# Shaping a minibinder against a HicA family toxin

Target, a bacterial HicA family toxin from a type II toxin-antitoxin system: MSVDKKFLKKLLSGLVDRNLRFEDLRKLLRDFGFQERIKGSHHIFFKSGIEEIINLQPLENGKAKPYQVKQVRNLILKYKLHKGVADV

Starting binder, 92 residues: MSERARRLVERIFEDLDEKGPGIDENNTEGVDLQLVRAYAREFEAILENPEGMEESLALFLEDLRDIEPKDAAVLARELRRVYRRYLRRQAQ

Computed backbone of the complex, before any changes:
Amino acid sequence: MSVDKKFLKKLLSGLVDRNLRFEDLRKLLRDFGFQERIKGSHHIFFKSGIEEIINLQPLENGKAKPYQVKQVRNLILKYKLHKGVADV
Amino acid sequence: MSERARRLVERIFEDLDEKGPGIDENNTEGVDLQLVRAYAREFEAILENPEGMEESLALFLEDLRDIEPKDAAVLARELRRVYRRYLRRQAQ
């Protein structure tokens, strides 16, 4: 799976949390190997070996919710998922 | 915690109570526990981060609008437990 390095760098910076697209965040989690199930408007992500369950729901404008972006960033850092990606 | 944040937490509990009236929150049969746990963790993380708490709570409240009644009843119980722990830490 090829992770979008440019998007990952933006996410990890913490500087643009209000301006990240939901579909980019969704793709990032899939590229990190998370499974996804959809229930109503909720996109629920989980992966073997990761304790946390991620719930994402898009804003009407297609952006991700900033607090959910922050929670994804914290999860990536906790499990060091970014360490397997060059230049990040 | 700001007065607006406190009112948003109260609104979260009111909305959840309205969705699951009369449902036994101790009976988890048929409840989406995976989703309930995800919400509870999100709520705890929001409370632990004072920066932007009001905006986060408002968006969290919006996230709950389509939650199913059984999930809402169990979630209300879990979020109250999280909130009580938070308030105790603030008082120490």

The target site includes strands carrying basic Arg37 and Lys39, polar His42 and Asn55, and nonpolar Ile44, along with loop residue Ile53 and a helical patch of Tyr67, Lys70 and Gln71. The binder meets it with helices 2 and 3 and nearby loops.

Nothing here is measured: all structures and effects on binding are a model's predictions. Each mutant is built from, and compared with, the best design so far, called the parent.

## The polar centre and its flanks

Problem: What does R41Q/D63S do by removing a charge from each of helices 2 and 3?

Solution: It gives a better predicted binder, which becomes the parent. Binder position 41 trades a salt bridge with target Glu51 for a hydrogen bond to the Ile53 backbone. Ser63 gives up the aspartate's hydrogen bonds to target His42, Asn55, Gln57 and Gln68. Burying that acid may cost more than its bonds repay, though either substitution could account for the gain.

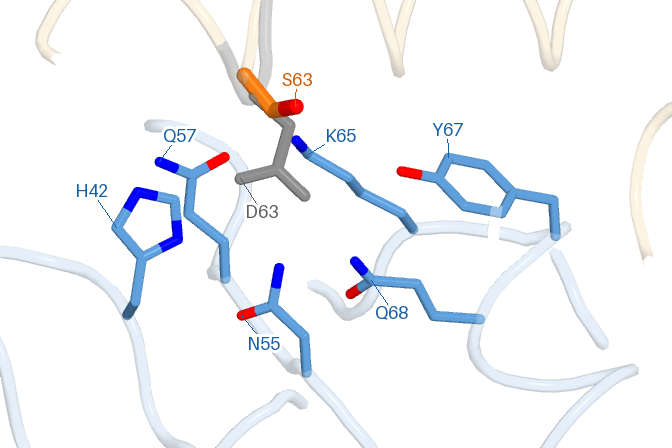
D63S, with the old side chain gray, the new one orange, and target residues including His42, Asn55 and Gln57 blue. In every panel, a dashed line is a polar contact in that particular model; only those that persist from model to model count as bonds in the text.

Problem: How does D32Y/Q34E/E42H/N49W fare, along helix 2 and its adjoining loops?

Solution: This is a far poorer predicted binder, with no reliable placement on the target. In the parent, Asp32 pairs with target Arg37 and Lys39, and Glu42 hydrogen-bonds to target Asn55 and Gln68. Losing those acids is a plausible cause, but there are no new contacts to check.

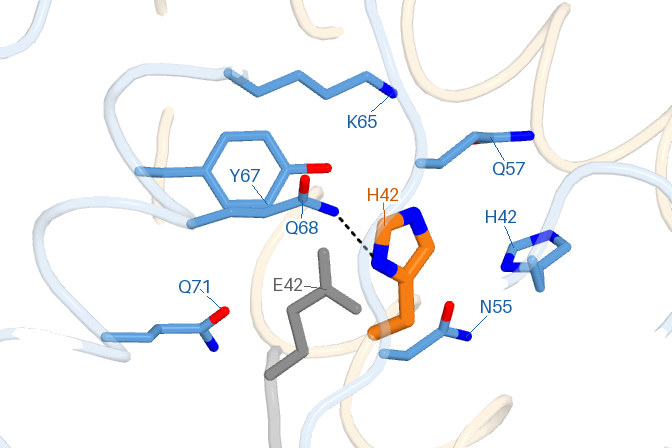
E42H near target Asn55, Tyr67, Gln68 and Gln71.

Problem: What about L35K/E42Q/N49R, in the same stretch?

Solution: Again the mutant is a much poorer predicted binder whose position is uncertain. Binder Leu35 normally rests against target His42 and Ile44, while Asn49 lies near target Lys70. Positive charges at both positions probably suit this basic surface badly.

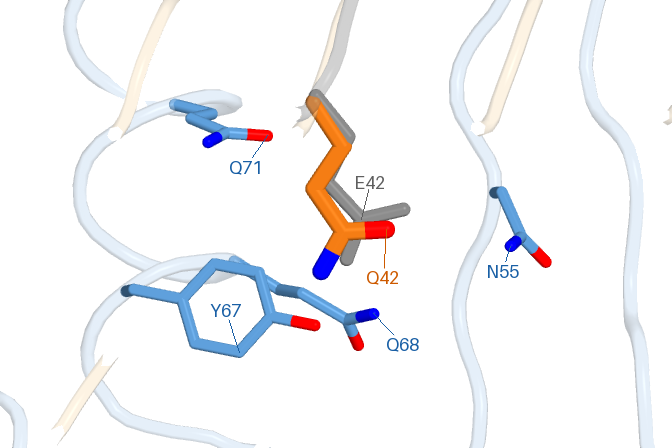
E42Q, laid onto the parent's pose, beside target Asn55, Tyr67, Gln68 and Gln71.

Problem: What follows from A45R/I46M/L59R/F60L, across helices 2 and 3?

Solution: The result is a poorer predicted binder that sits differently on the target. Binder positions 46 and 60 lose touch with target Tyr67, although Arg59 still reaches it. Position 45 moves from target Gln71 to Glu51 and Glu52, and binder Asp32 loses target Lys39. The original nonpolar group around Tyr67 may help hold the helices in place.

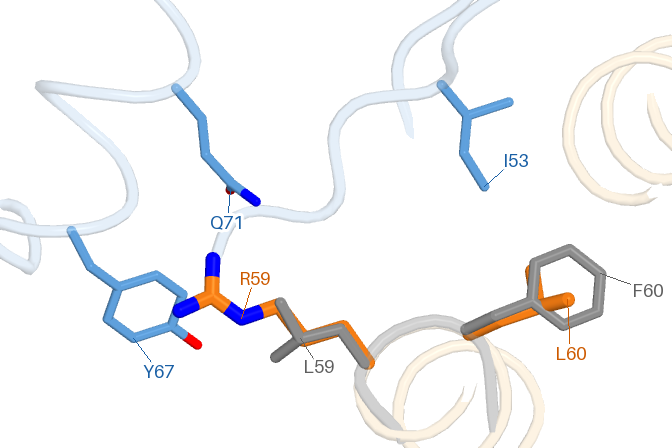
L59R/F60L, with the parent laid onto the new pose, near target Ile53, Tyr67 and Gln71.

Problem: Where does D32A/Q41L/L59F rank, with nonpolar replacements in a loop and both helices?

Solution: It ranks as a far poorer predicted binder, and no dependable complex emerges. Alanine cannot make Asp32's salt bridges, leucine cannot make Gln41's side-chain hydrogen bond, and phenylalanine adds bulk where binder Leu59 meets target Lys65 and Tyr67. Any of these could contribute.

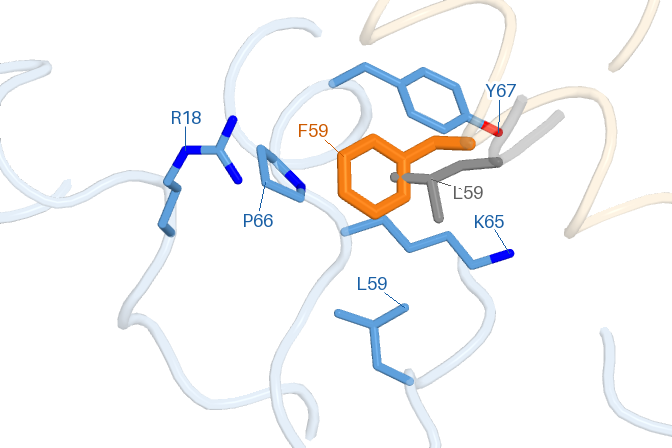
L59F among target Arg18, Lys65, Pro66 and Tyr67.

## Around target His42, Tyr67 and Lys70

Problem: How does Y39H/N49D/F60W compare, exchanging two helical rings and adding a loop acid?

Solution: A better predicted binder results, and it is the new parent. Asp49 forms a salt bridge with target Lys70, which the asparagine only grazes. Trp60 lies more fully against target Tyr67 than phenylalanine does, and His39 preserves the hydrogen bond to target His42. Both charge pairing and the larger ring may help.

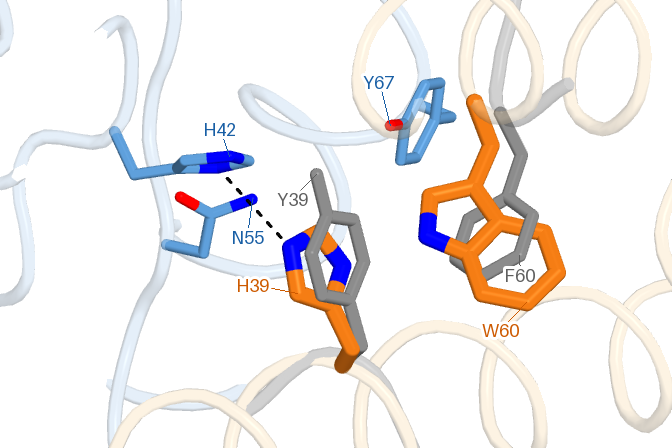
Y39H/F60W beside target His42, Asn55 and Tyr67.

Problem: What comes of P21R/H39L/A45F/W60F, which puts a ring at 45 in helix 2 and reverts position 60?

Solution: This mutant is a better predicted binder and is carried forward. Where Ala45 meets only target Gln71, Phe45 spreads over Lys70, Gln71 and Asn74. That broader packing may outweigh the lost hydrogen bond at binder position 39 and the lighter contact at 60. Binder Arg21 has no lasting partner on the target.

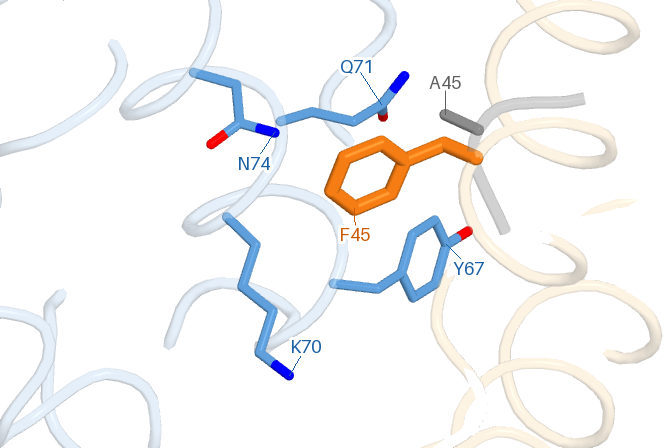
A45F with target Tyr67, Lys70, Gln71 and Asn74.

## The strands and the neighbouring polar patch

Problem: What happens when D32E/A38I lengthens a loop acid and enlarges a helix 2 side chain?

Solution: The design becomes a far poorer predicted binder. Glu32 keeps its charge but loses the salt bridges to target Arg37 and Lys39. Ile38 reaches beyond target Ile53 to Ile44 and Asn55, while binder Gln34 and Leu35 come off Ile44. The acid may be too long, or the isoleucine may crowd out its neighbours.

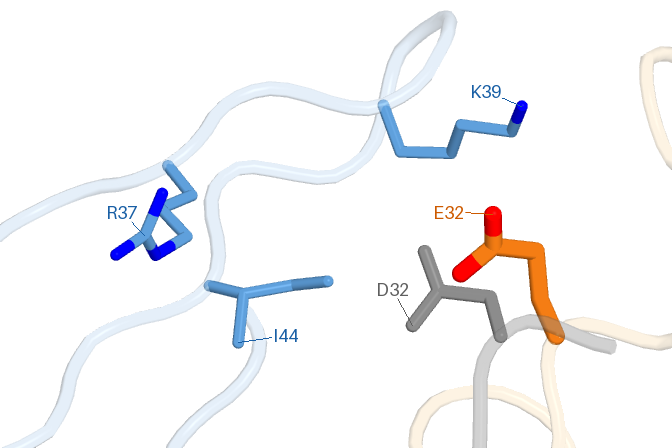
D32E beside target Arg37, Lys39 and Ile44.

Problem: What is the effect of N27E/R37E/L59E/S63D, which adds acids from the loop before helix 2 through helix 3?

Solution: Predicted binding is about the same, so the parent stays. Asp63 regains a hydrogen-bond network and pairs with target Lys65, and Glu59 keeps the leucine's contacts. Binder position 37 loses its bond to the target Glu51 backbone. The new polar contacts may only offset that loss and the cost of shedding water.

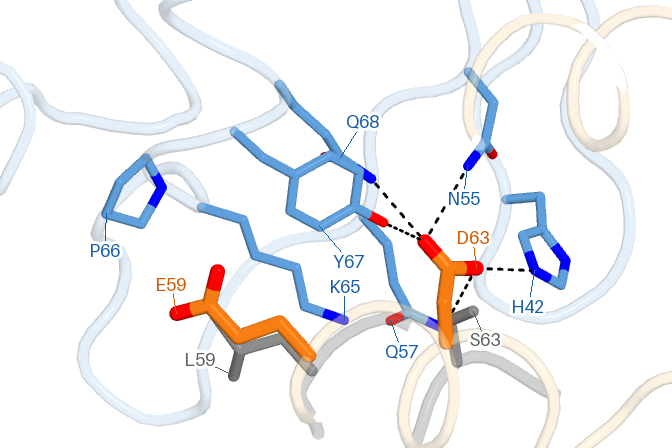
S63D/L59E near target His42, Gln57, Lys65 and Tyr67.

Problem: How does R37K/E42Q/F45D/E68Y turn out, in helix 2 and the loop after helix 3?

Solution: It is a much poorer predicted binder. Asp45 keeps only target Gln71 from the ring's footprint, and Tyr68 loses the glutamate's salt bridge to target Lys39. Binder Lys37 retains the arginine's contacts and Gln42 still bonds to target Asn55, so positions 45 and 68 are the likelier causes.

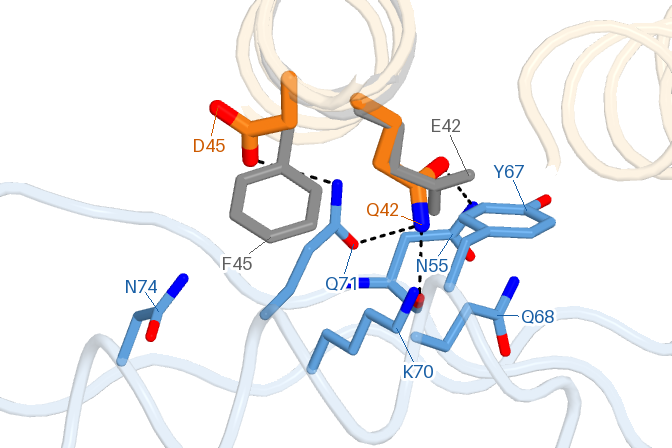
E42Q/F45D with target Asn55, Tyr67, Lys70, Gln71 and Asn74.

## The rim and the central helices

Problem: What does E44D/D49N/G52N change, in helix 2 and the following loop?

Solution: It yields a comparable predicted binder and is not kept. Asn49 holds target Lys70 by a hydrogen bond instead of a salt bridge, Asn52 brushes target Arg18, and position 44 stays out of contact. Binder Glu62 picks up a salt bridge to target Lys65, possibly compensating.

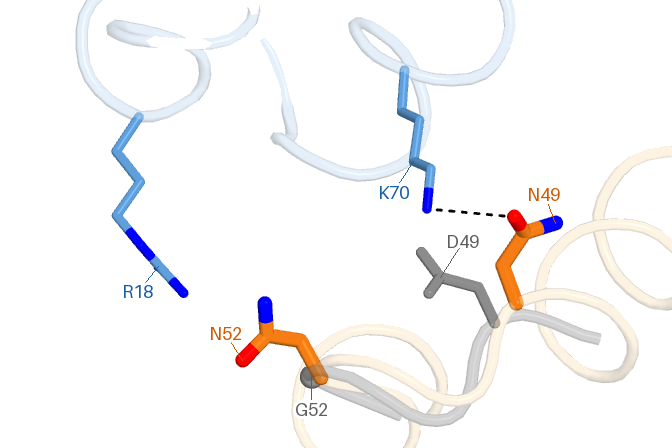
D49N/G52N near target Arg18 and Lys70.

Problem: And E42Q/F60L/I67L, spanning both central helices and the next loop?

Solution: Predicted binding hardly moves, and the parent stands. Gln42 still hydrogen-bonds to target Asn55, exchanging bonds to Tyr67 and Gln68 for one to Gln71. Binder position 60 only skims target Tyr67 either way, while 67 loosens against target His42. Hydrogen bonding appears to matter more than charge at 42.

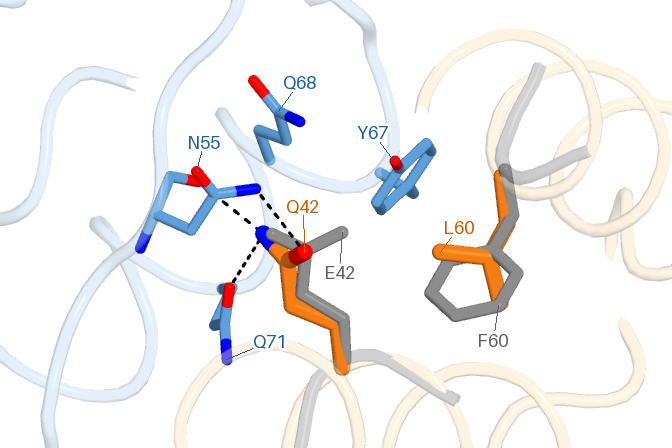
E42Q/F60L beside target Asn55, Tyr67, Gln68 and Gln71.

## Facing target Arg37, Lys39 and Lys70

Problem: Where does Q34E/E51D/D71E land, adding an acid in helix 2 and resizing those in a loop and helix 4?

Solution: As a predicted binder it is level with the parent, which remains. Glu34 turns a hydrogen bond with target Arg37 into a salt bridge but leaves Ile44 and Phe46. Binder Asp51 gains a pairing with target Lys70, and Glu71 maintains one with target Lys39. Gains and losses seem to cancel.

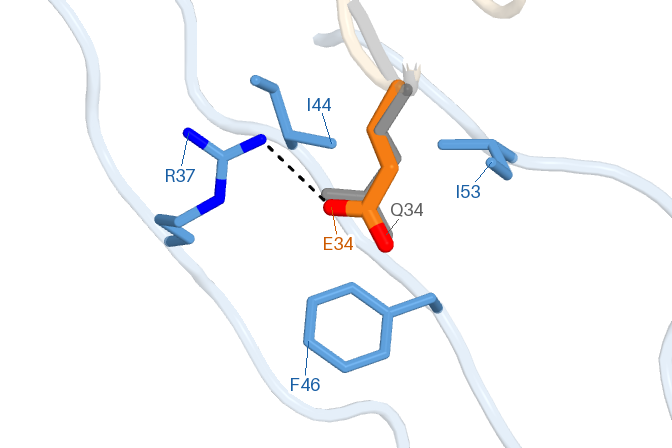
Q34E among target Arg37, Ile44, Phe46 and Ile53.

Problem: What should we expect from D15L/Q34E/S63D/R65M, spread over helices 1 to 3?

Solution: This one is a far poorer predicted binder. Glu34 makes the same trade as before. Asp63 bonds only to target Gln57, replacing the serine's backbone bond to His42, and binder Leu59 and Asp66 lose hydrogen bonds to target Lys65 and Ser41, respectively. Yet Q34E and S63D each occur in neutral mutants, and positions 15 and 65 make no stable target contact, so the size of the drop is not well explained.

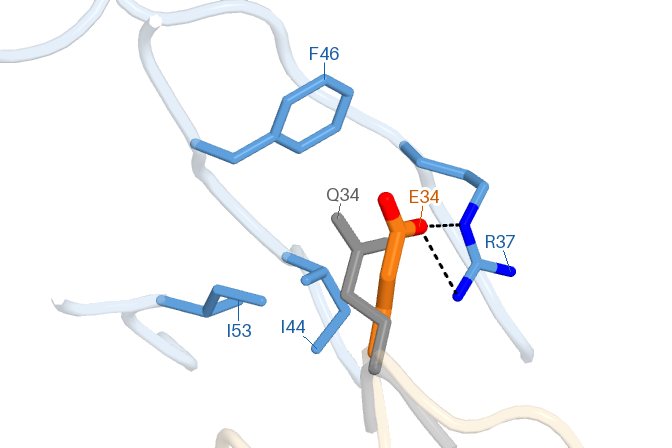
Q34E facing target Arg37, Ile44, Phe46 and Ile53.

Problem: How about R6E/Q34E/R37K/E51D, in helices 1 and 2 and the loop beyond?

Solution: The mutant is a similar predicted binder and is set aside. Binder Glu34, Lys37 and Asp51 form new salt bridges with target Arg37, Glu51 and Lys70, respectively, while position 6 stays clear of the target. Such pairs may add little in water, and position 34 again gives up packing.

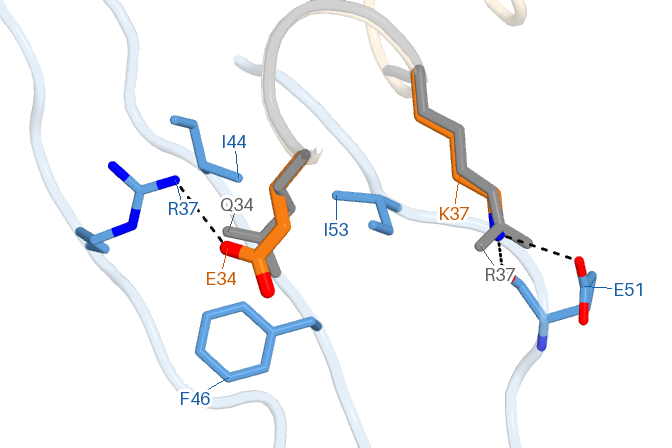
Q34E/R37K with target Arg37, Glu51 and Ile53.

Problem: What does E42Q/F45L/E68K do, altering helix 2 and reversing a loop charge?

Solution: Predicted binding is essentially unchanged, and the parent is retained. Gln42 still bonds to target Asn55, Leu45 touches only target Gln71, and Lys68 lies against target Lys39 without a salt bridge. Neither the ring at 45 nor the acid at 68 seems essential, which suggests that R37K/E42Q/F45D/E68Y suffers from the particular replacements or their combination.

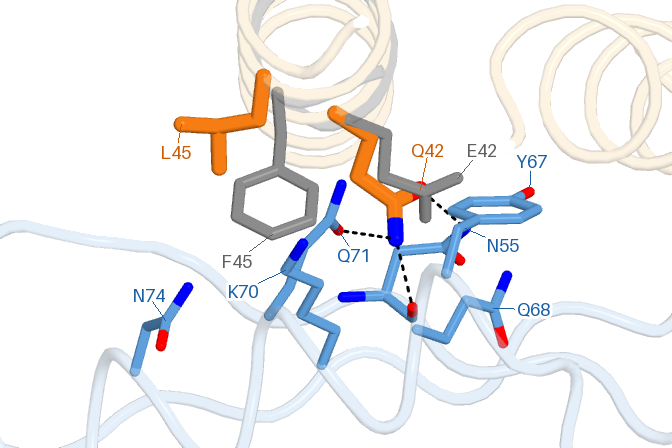
E42Q/F45L near target Asn55, Lys70, Gln71 and Asn74.

## The whole interface

The best design carries P21R/Y39L/R41Q/A45F/N49D/D63S and is a far better predicted binder than the start, with a confidently modelled interface.

Its sequence: MSERARRLVERIFEDLDEKGRGIDENNTEGVDLQLVRALAQEFEFILEDPEGMEESLALFLESLRDIEPKDAAVLARELRRVYRRYLRRQAQ

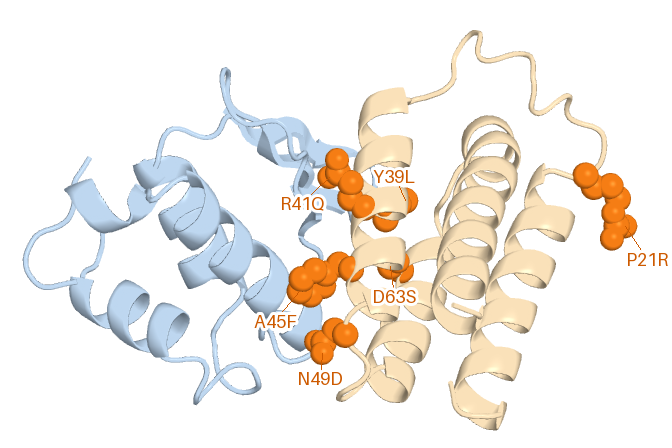
The final complex, with the target pale blue, the binder pale orange and side chains that differ from the start as orange spheres.

Because substitutions always come in groups, preferences at single positions are inferences. The predictions favor aspartate at binder position 32, facing target Arg37 and Lys39: every mutant replacing it, even with glutamate, fares far worse. They also favor hydrogen-bonding side chains in helix 2, with Gln41 at the target Ile53 backbone and glutamate or glutamine at 42 beside target Asn55.

For packing, they favor Leu35 and a small Ala38 against target Ile44 and Ile53, Ile46 and Leu59 around target Tyr67, and phenylalanine or leucine at 45 over target Gln71. There is some freedom: 49 accepts aspartate or asparagine opposite target Lys70, 59 tolerates glutamate, and serine suffices at 63.

The predictions argue against combinations that put positive charge at binder positions 35, 45, 49 or 59, an acid at 45, or bulk at 38, and extra salt bridges are no guarantee of a better predicted binder.